Student: The site on bacterial coenzyme PQQ synthesis protein D (PqqD) combines a strand edge, greasy side chains and many charged ones. How can a small binder satisfy backbone hydrogen bonds and cover nonpolar surface without burying unpaired charges?

The target sequence: MALFRSPPKKPTQPDRARARREFLALRPARNPRIEWSEIEGKAILQIPRANSWKVKIINVFFPVPEDKKVVLDAIGSHVWTRCDGANRIEDLSRELQREYKLGAREAELSLQQFFKDLGRRGYIGFAVEKKSVGT

The starting minibinder: GEAFLYFDLDKFKSIEDAEKEVRKLVKKAKELGIDTIYAFFRTKNPERFNRAPVVIPLIKKVIKELN

A model of the two together, with the target as the first chain:
Amino acid sequence: MALFRSPPKKPTQPDRARARREFLALRPARNPRIEWSEIEGKAILQIPRANSWKVKIINVFFPVPEDKKVVLDAIGSHVWTRCDGANRIEDLSRELQREYKLGAREAELSLQQFFKDLGRRGYIGFAVEKKSVGT
Amino acid sequence: GEAFLYFDLDKFKSIEDAEKEVRKLVKKAKELGIDTIYAFFRTKNPERFNRAPVVIPLIKKVIKELN
């Protein structure tokens, strides 16, 4: 059984509009377990290996290759540094349009691809605040 | 406090399975007094990442129900 109900029909125009609004309202956040640095305007991500405790011991006494490095391009680096759990994707879209002279559609599609690529690998997640019922 | 919840999208077979996992994790976060939840997703199949937008509303729903 699929995780979600199979779509028996193609999504309608209102369904796509709702999905777009929900995407733009997301607040992306960097995975805190991924160390990174910025060199010459580009973010360089250090992606840990699956069995890092063994690699850590070997690295102390015997040289081994580093964890995987991912180098982001200029636009990706801008977006990555802004993923702080507070900025919405809509805010990032406006920044890309302004800073890189992108059209609105172009900026939005770039962000969709960016978050699909990094999101499915766990490099980027999304903030969900616990709502307080104060009394 | 902050909680970083990691969801393996390859392990959920249905929306009911996803909701069960979310309830377990959110209940634990509530027991620990956590104010903010960050949801991270992982999948070996890029097509399964379409499940992530469904999980986030489930988290919000469960938070409301447990408050």
């Amino acid at each position: 059984m699929a995780l979600f109900r199979s779509p028996p029909k193609k999504p309608t125009q209102p369904d796509r509009a709702r999905a777009r609004r929900e995407f733009l309202a997301l607040r992306p956040a960097r995975n805190p377990r991924i160390e990174w640095s910025e060199i010459e305007g580009k973010a360089i991500l250090q992606i840990p290996r699956a069995n890092s405790w063994k690699v850590k011991i070997i690295n102390v006494f015997f040289p081994v290759p580093e964890d995987k490095k991912v180098v982001l391009d200029a636009i990706g680096s801008h977006v990555w540094t802004r993923c702080d759990g507070a900025n919405r994707i809509e805010d990032l879209s406006r920044e890309l349009q302004r800073e890189y002279k992108l059209g609105a559609r172009e900026a939005e599609l770039s962000l969709q691809q960016f978050f699909k690529d990094l999101g499915r690998r766990g490099y980027i997640g999304f903030a969900v605040e616990k709502k307080s019922v104060g009394t | 406090g902050e909680a970083f919840l990691y969801f393996d999208l390859d392990k959920f077979k249905s929306i009911e399975d996803a909701e069960k996992e979310v309830r377990k994790l959110v209940k634990k976060a509530k027991e620990l007094g956590i104010d903010t939840i960050y949801a991270f997703f992982r999948t070996k199949n890029p097509e399964r990442f379409n499940r992530a937008p469904v999980v986030i509303p489930l988290i919000k729903k469960v938070i409301k129900e447990l408050n």

Tutor: It begins by pairing its second strand with that edge. Every structure and outcome we discuss is computed, and none is measured. Each variant mutates the best binder so far, the parent.

Student: How does T to N at position 36 affect recognition? That strand threonine grazes target E129 and K130.

Tutor: Predicted recognition improves, and this becomes the parent. Asparagine only brushes target E129, so the contacts don't explain the gain.

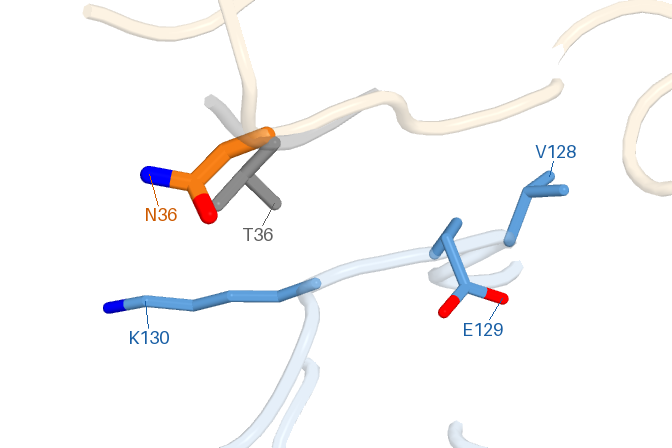
T to N at position 36 near target V128, E129 and K130, with the old side chain gray, the new orange and target residues blue. Here and below, any dashes link polar atoms that lie close in one sampled model; some don't hold up in repeat predictions, and the text doesn't count them.

Student: Would R to E at position 51 hurt binding? This second-helix arginine rests against target L3 and F4.

Tutor: Yes, it's predicted to hurt. Glutamate finds no lasting contact, the binder shifts, and its F12 leaves target F4. Arginine's reach may matter.

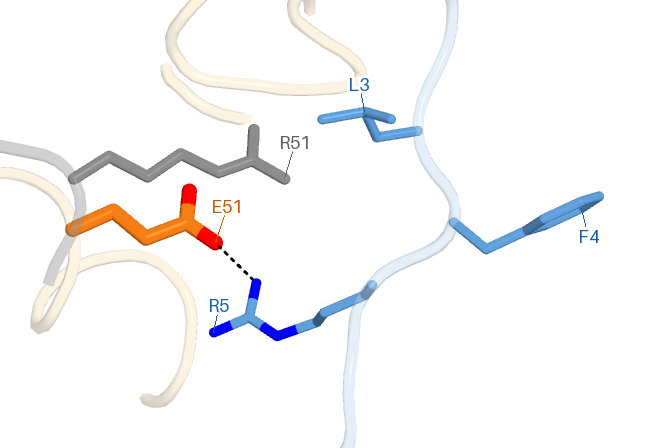
R to E at position 51, with target L3, F4 and R5.

Student: Is that mutation an improvement alongside Y to H at 6, A to F at 18 and A to I at 39? Binder Y6 hydrogen-bonds to target N31, A18 grazes target F4, and A39 pairs backbones with target F126.

Tutor: No, a predicted regression. Binder I39 adds packing against target V128, but H6 merely brushes target N31, and the backbone bond to target G122 goes. No single mutation can be blamed.

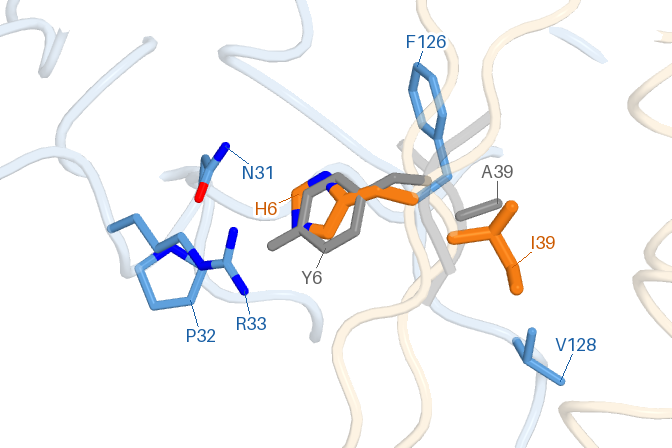
A to I at 39 and Y to H at 6, with target N31, F126 and V128.

Student: What about R to K at position 51, keeping the charge beside target L3 and F4?

Tutor: Modelled recognition suffers. Lysine holds no stable contact, and the binder shifts, losing packing against target F4 and R120. Positive charge alone seems insufficient.

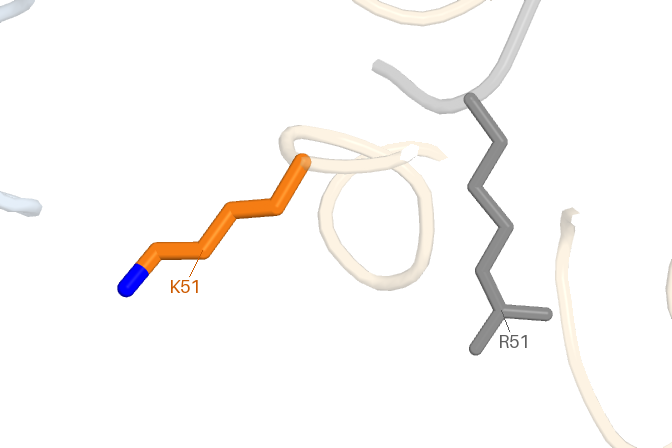
R to K at position 51, with the old binder laid onto the new pose.

Student: Would Y to V at 38, P to Q at 46, F to K at 49 and I to L at 56 hurt? In order, the originals touch target A29 and A127; R120; K116, G119 and R120; and F126.

Tutor: Yes, predicted binding falls sharply, with no reliable placement. One possible cause is putting lysine beside the target's positive helix.

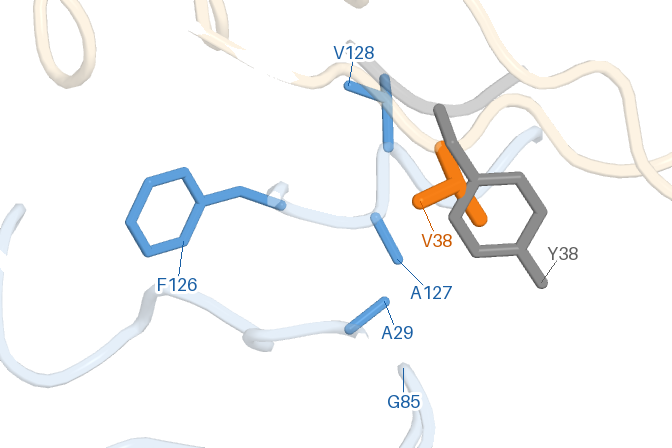
Y to V at position 38, with target A29, F126 and A127.

Student: Is N to P at position 50 an improvement? That asparagine has no settled target contact.

Tutor: No, a computed regression. Proline has none either, and binder F12 loses target F4. Proline may distort the second helix.

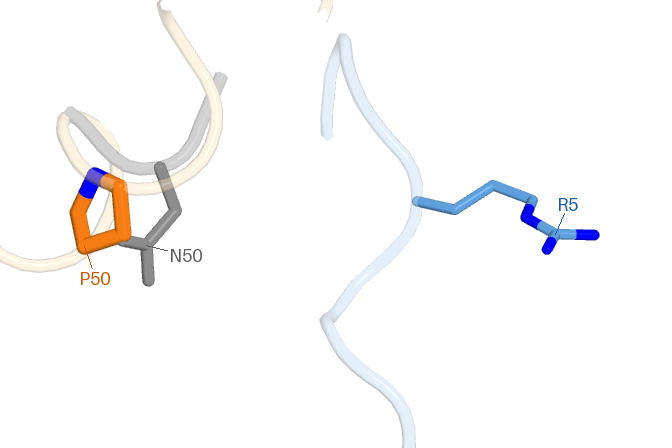
N to P at position 50, with target R5.

Student: Help me understand A to W at position 39, where the backbone pairs with target F126.

Tutor: Predicted recognition suffers badly, and no convincing complex emerges. There is probably no room for tryptophan over the paired strands.

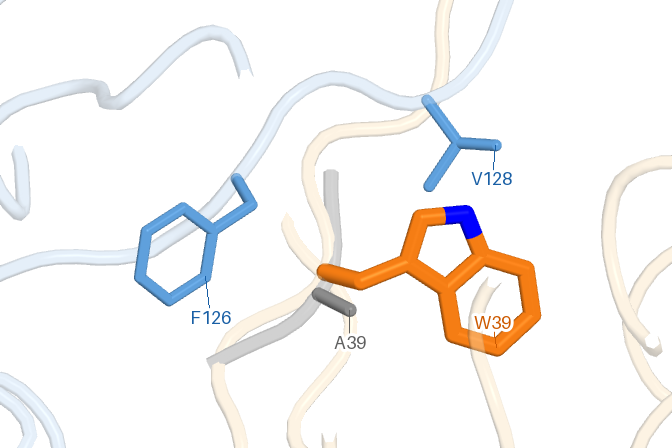
A to W at position 39, with target F126 and V128.

Student: Would F to W at position 49 hurt? This second-helix ring lies against target K116, G119 and R120.

Tutor: No, it's predicted to help greatly, making this the parent. Tryptophan keeps those contacts and reaches target F115 and F126, probably filling the space between helix and strand better. Elsewhere, binder K30 gains a salt bridge to target E129, and binder N36 hydrogen-bonds to target K131's backbone.

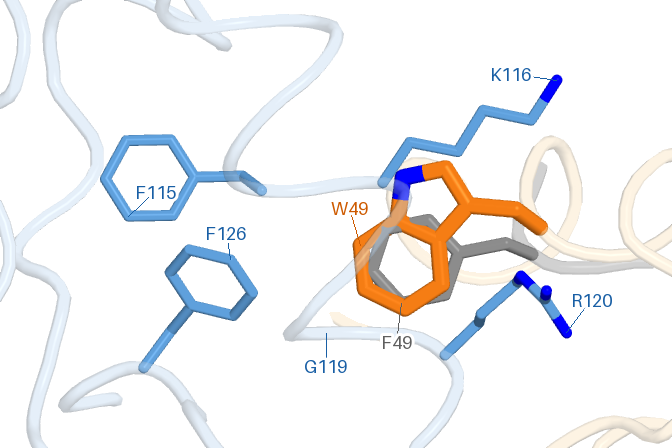
F to W at position 49, with target F115, K116, G119, R120 and F126.

Student: Do F to L at 12, I to V at 15, K to G at 44 and R to F at 51 improve binding? Binder F12 and R51 lean on target F4, I15 grazes the same tail, and K44 skims target R120.

Tutor: No, a large predicted regression. Positions 12, 15 and 51 hold no contact, and the salt bridge to target E129 disappears. Releasing the tail may contribute.

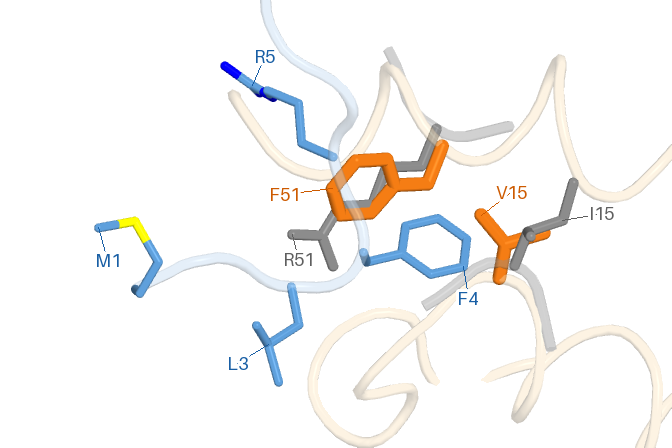
R to F at 51 and I to V at 15, with target M1, L3, F4 and R5.

Student: How about K to N at 30, N to Q at 36, I to L at 37 and Y to E at 38? The first two bond to target E129 and K131, the third pairs with target V128 and E129, and the tyrosine contacts target A29, F126, A127 and K130.

Tutor: Computed recognition suffers severely, leaving no trustworthy pose. Together, these mutations probably strip support from the strand pairing.

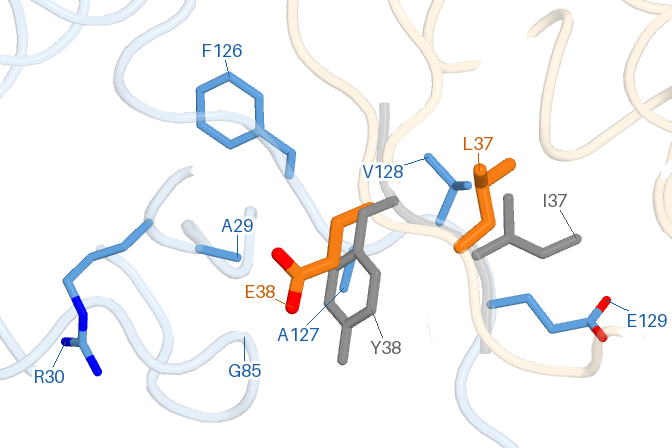
Y to E at 38 and I to L at 37, laid onto the earlier pose, with target A29, A127, V128 and E129.

Student: Would Y to F at 6, F to Y at 12, F to L at 40 and T to Y at 43 hurt? The originals respectively meet target N31 and R33; F4; R30, N31, I124 and G125; and R120.

Tutor: Yes, it's expected to hurt considerably. With no dependable pose the cause is unclear, though tyrosine at 43 might crowd the backbone bond to target R120.

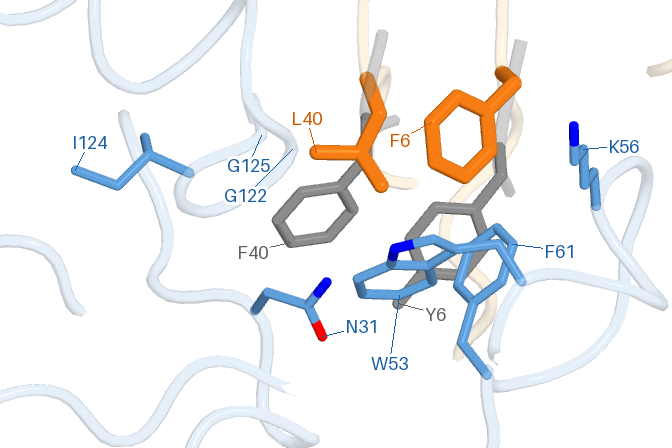
F to L at 40 and Y to F at 6, with target N31, I124 and G125.

Student: Is combining Y to I at 6, S to N at 14, E to L at 16 and F to L at 40 an improvement? Both rings contact target N31, while binder S14 grazes target L3 and F4, and E16 meets target M1.

Tutor: No, a steep modelled regression. Binder L40 keeps most of the ring's contacts, but positions 6, 14 and 16 disengage, and packing against target F4 is lost. Those losses may add up.

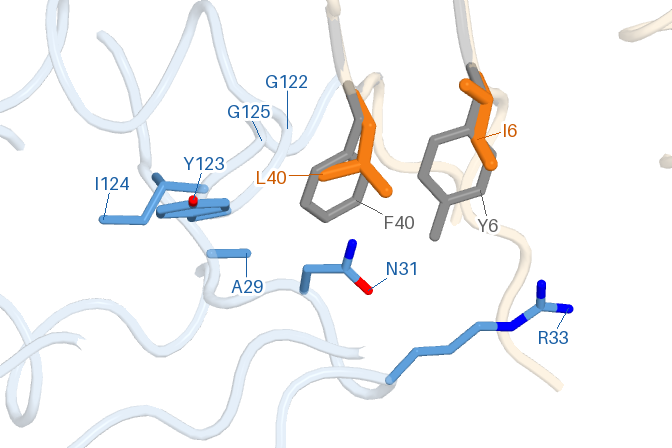
F to L at 40 and Y to I at 6, with target N31, R33, I124 and G125.

Student: I wonder about R to Y at position 51, where arginine rests on target F4.

Tutor: Predicted recognition suffers. Tyrosine covers target L3 and F4, yet bonds to target E129 and K131 vanish. Local packing may come at the expense of fit elsewhere.

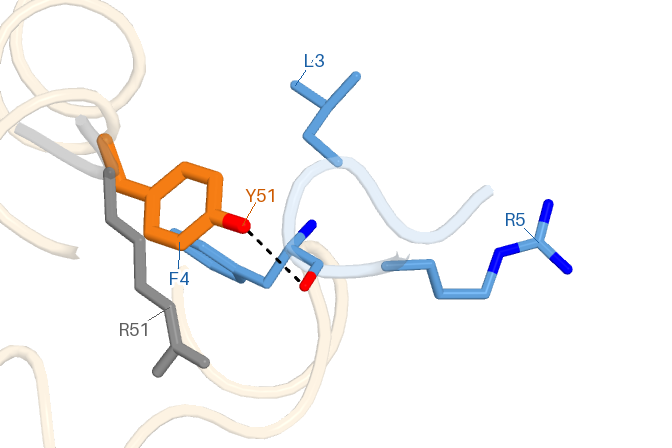
R to Y at position 51, with target L3, F4 and R5.

Student: Would F to L at 12, L to E at 32, K to E at 44 and P to F at 53 hurt? Binder F12 touches target F4, K44 skims target R120, and the other two lack lasting contacts.

Tutor: No, it's predicted to help, and this becomes the parent. Binder F53 settles against target F23 and L26, though L12 lets go. Binder T43 and N67 gain hydrogen bonds to target R120 and E129. Covering that greasy patch plausibly helps, but no mutation is isolated.

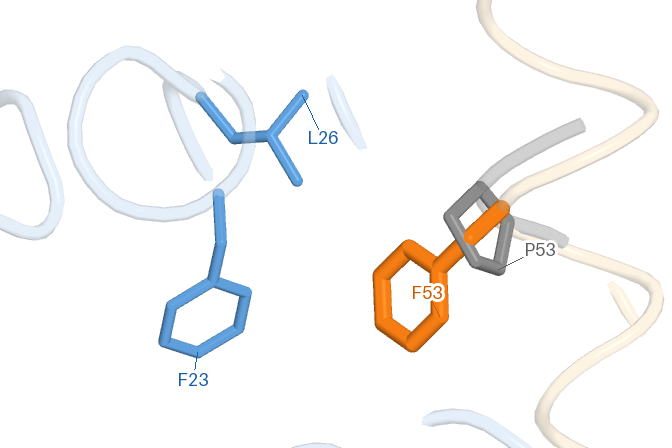
P to F at position 53, with target F23 and L26.

Student: Does I to A at position 34, a loop residue grazing target E129, improve binding?

Tutor: No, predicted binding is about level, so the parent stays. Alanine still grazes it, and binder D35 gains a backbone bond to target K131. The side chain seems peripheral.

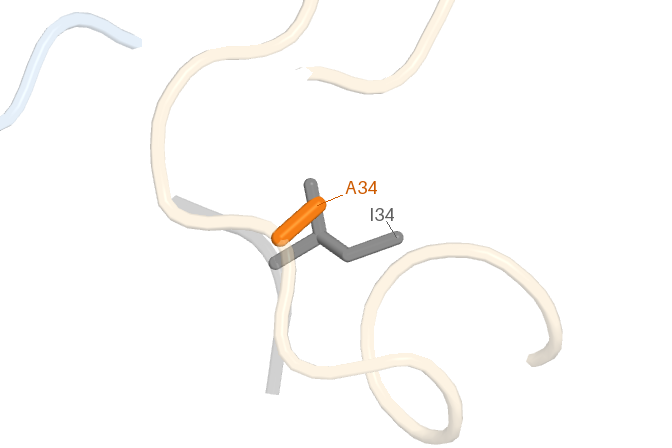
I to A at position 34.

Student: What follows from I to L at 37, F to D at 40, E to R at 44 and I to T at 56? The originals respectively contact target V128 and E129; R30, N31, I124 and G125; R120, lightly; and L26 and F126.

Tutor: Modelled recognition suffers greatly, with no credible placement. Polar groups at 40 and 56 are probably costly to bury against nonpolar surface.

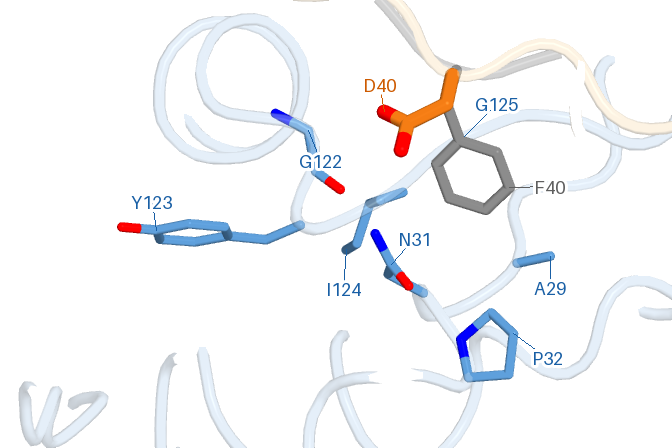
F to D at position 40, laid onto the earlier pose, with target N31, I124 and G125.

Student: Would A to V at 39, R to Q at 42, E to G at 44 and P to G at 46 hurt? The alanine pairs with target F126; the proline rests on target R120, which the other two brush.

Tutor: No real effect is predicted, so the parent stays. Valine preserves the pairing, and the others touch the target lightly, suggesting tolerant positions.

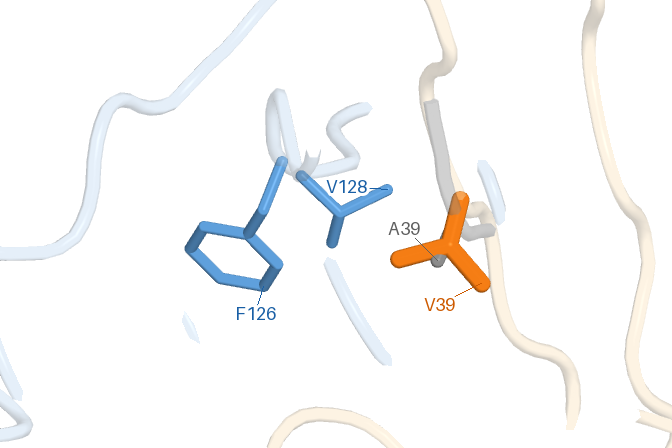
A to V at position 39, with target F126 and V128.

Student: Which design comes out best?

Tutor: The one carrying L12, E32, N36, E44, W49 and F53, predicted to bind far better than the start: GEAFLYFDLDKLKSIEDAEKEVRKLVKKAKEEGIDNIYAFFRTENPERWNRAFVVIPLIKKVIKELN

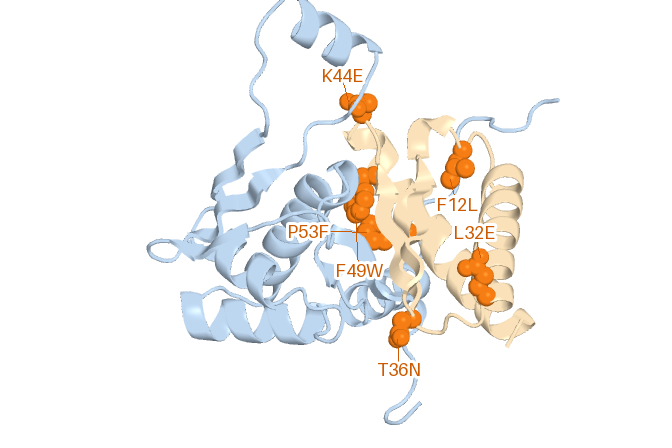
The final complex, target pale blue and binder pale orange, with side chains differing from the start as orange spheres.

Student: So what does this target want?

Tutor: The predictions favor backbone pairing through binder positions 37, 39, 41 and 43, with aromatics at 38 and 40 and something small at 39. They favor a nonpolar face on the second helix: tryptophan at 49 reaching target F115 and F126, probably phenylalanine at 53 against target F23 and L26, and isoleucines at 56, 59 and 63 over target L26, F126 and V128. Binder K30 and N36 add polar links to target E129 and K131. They disfavor great bulk at 39, proline at 50, exchanging arginine at 51 for glutamate, lysine or tyrosine, and, judging only from combined mutations, charges at 38, 40 or 49.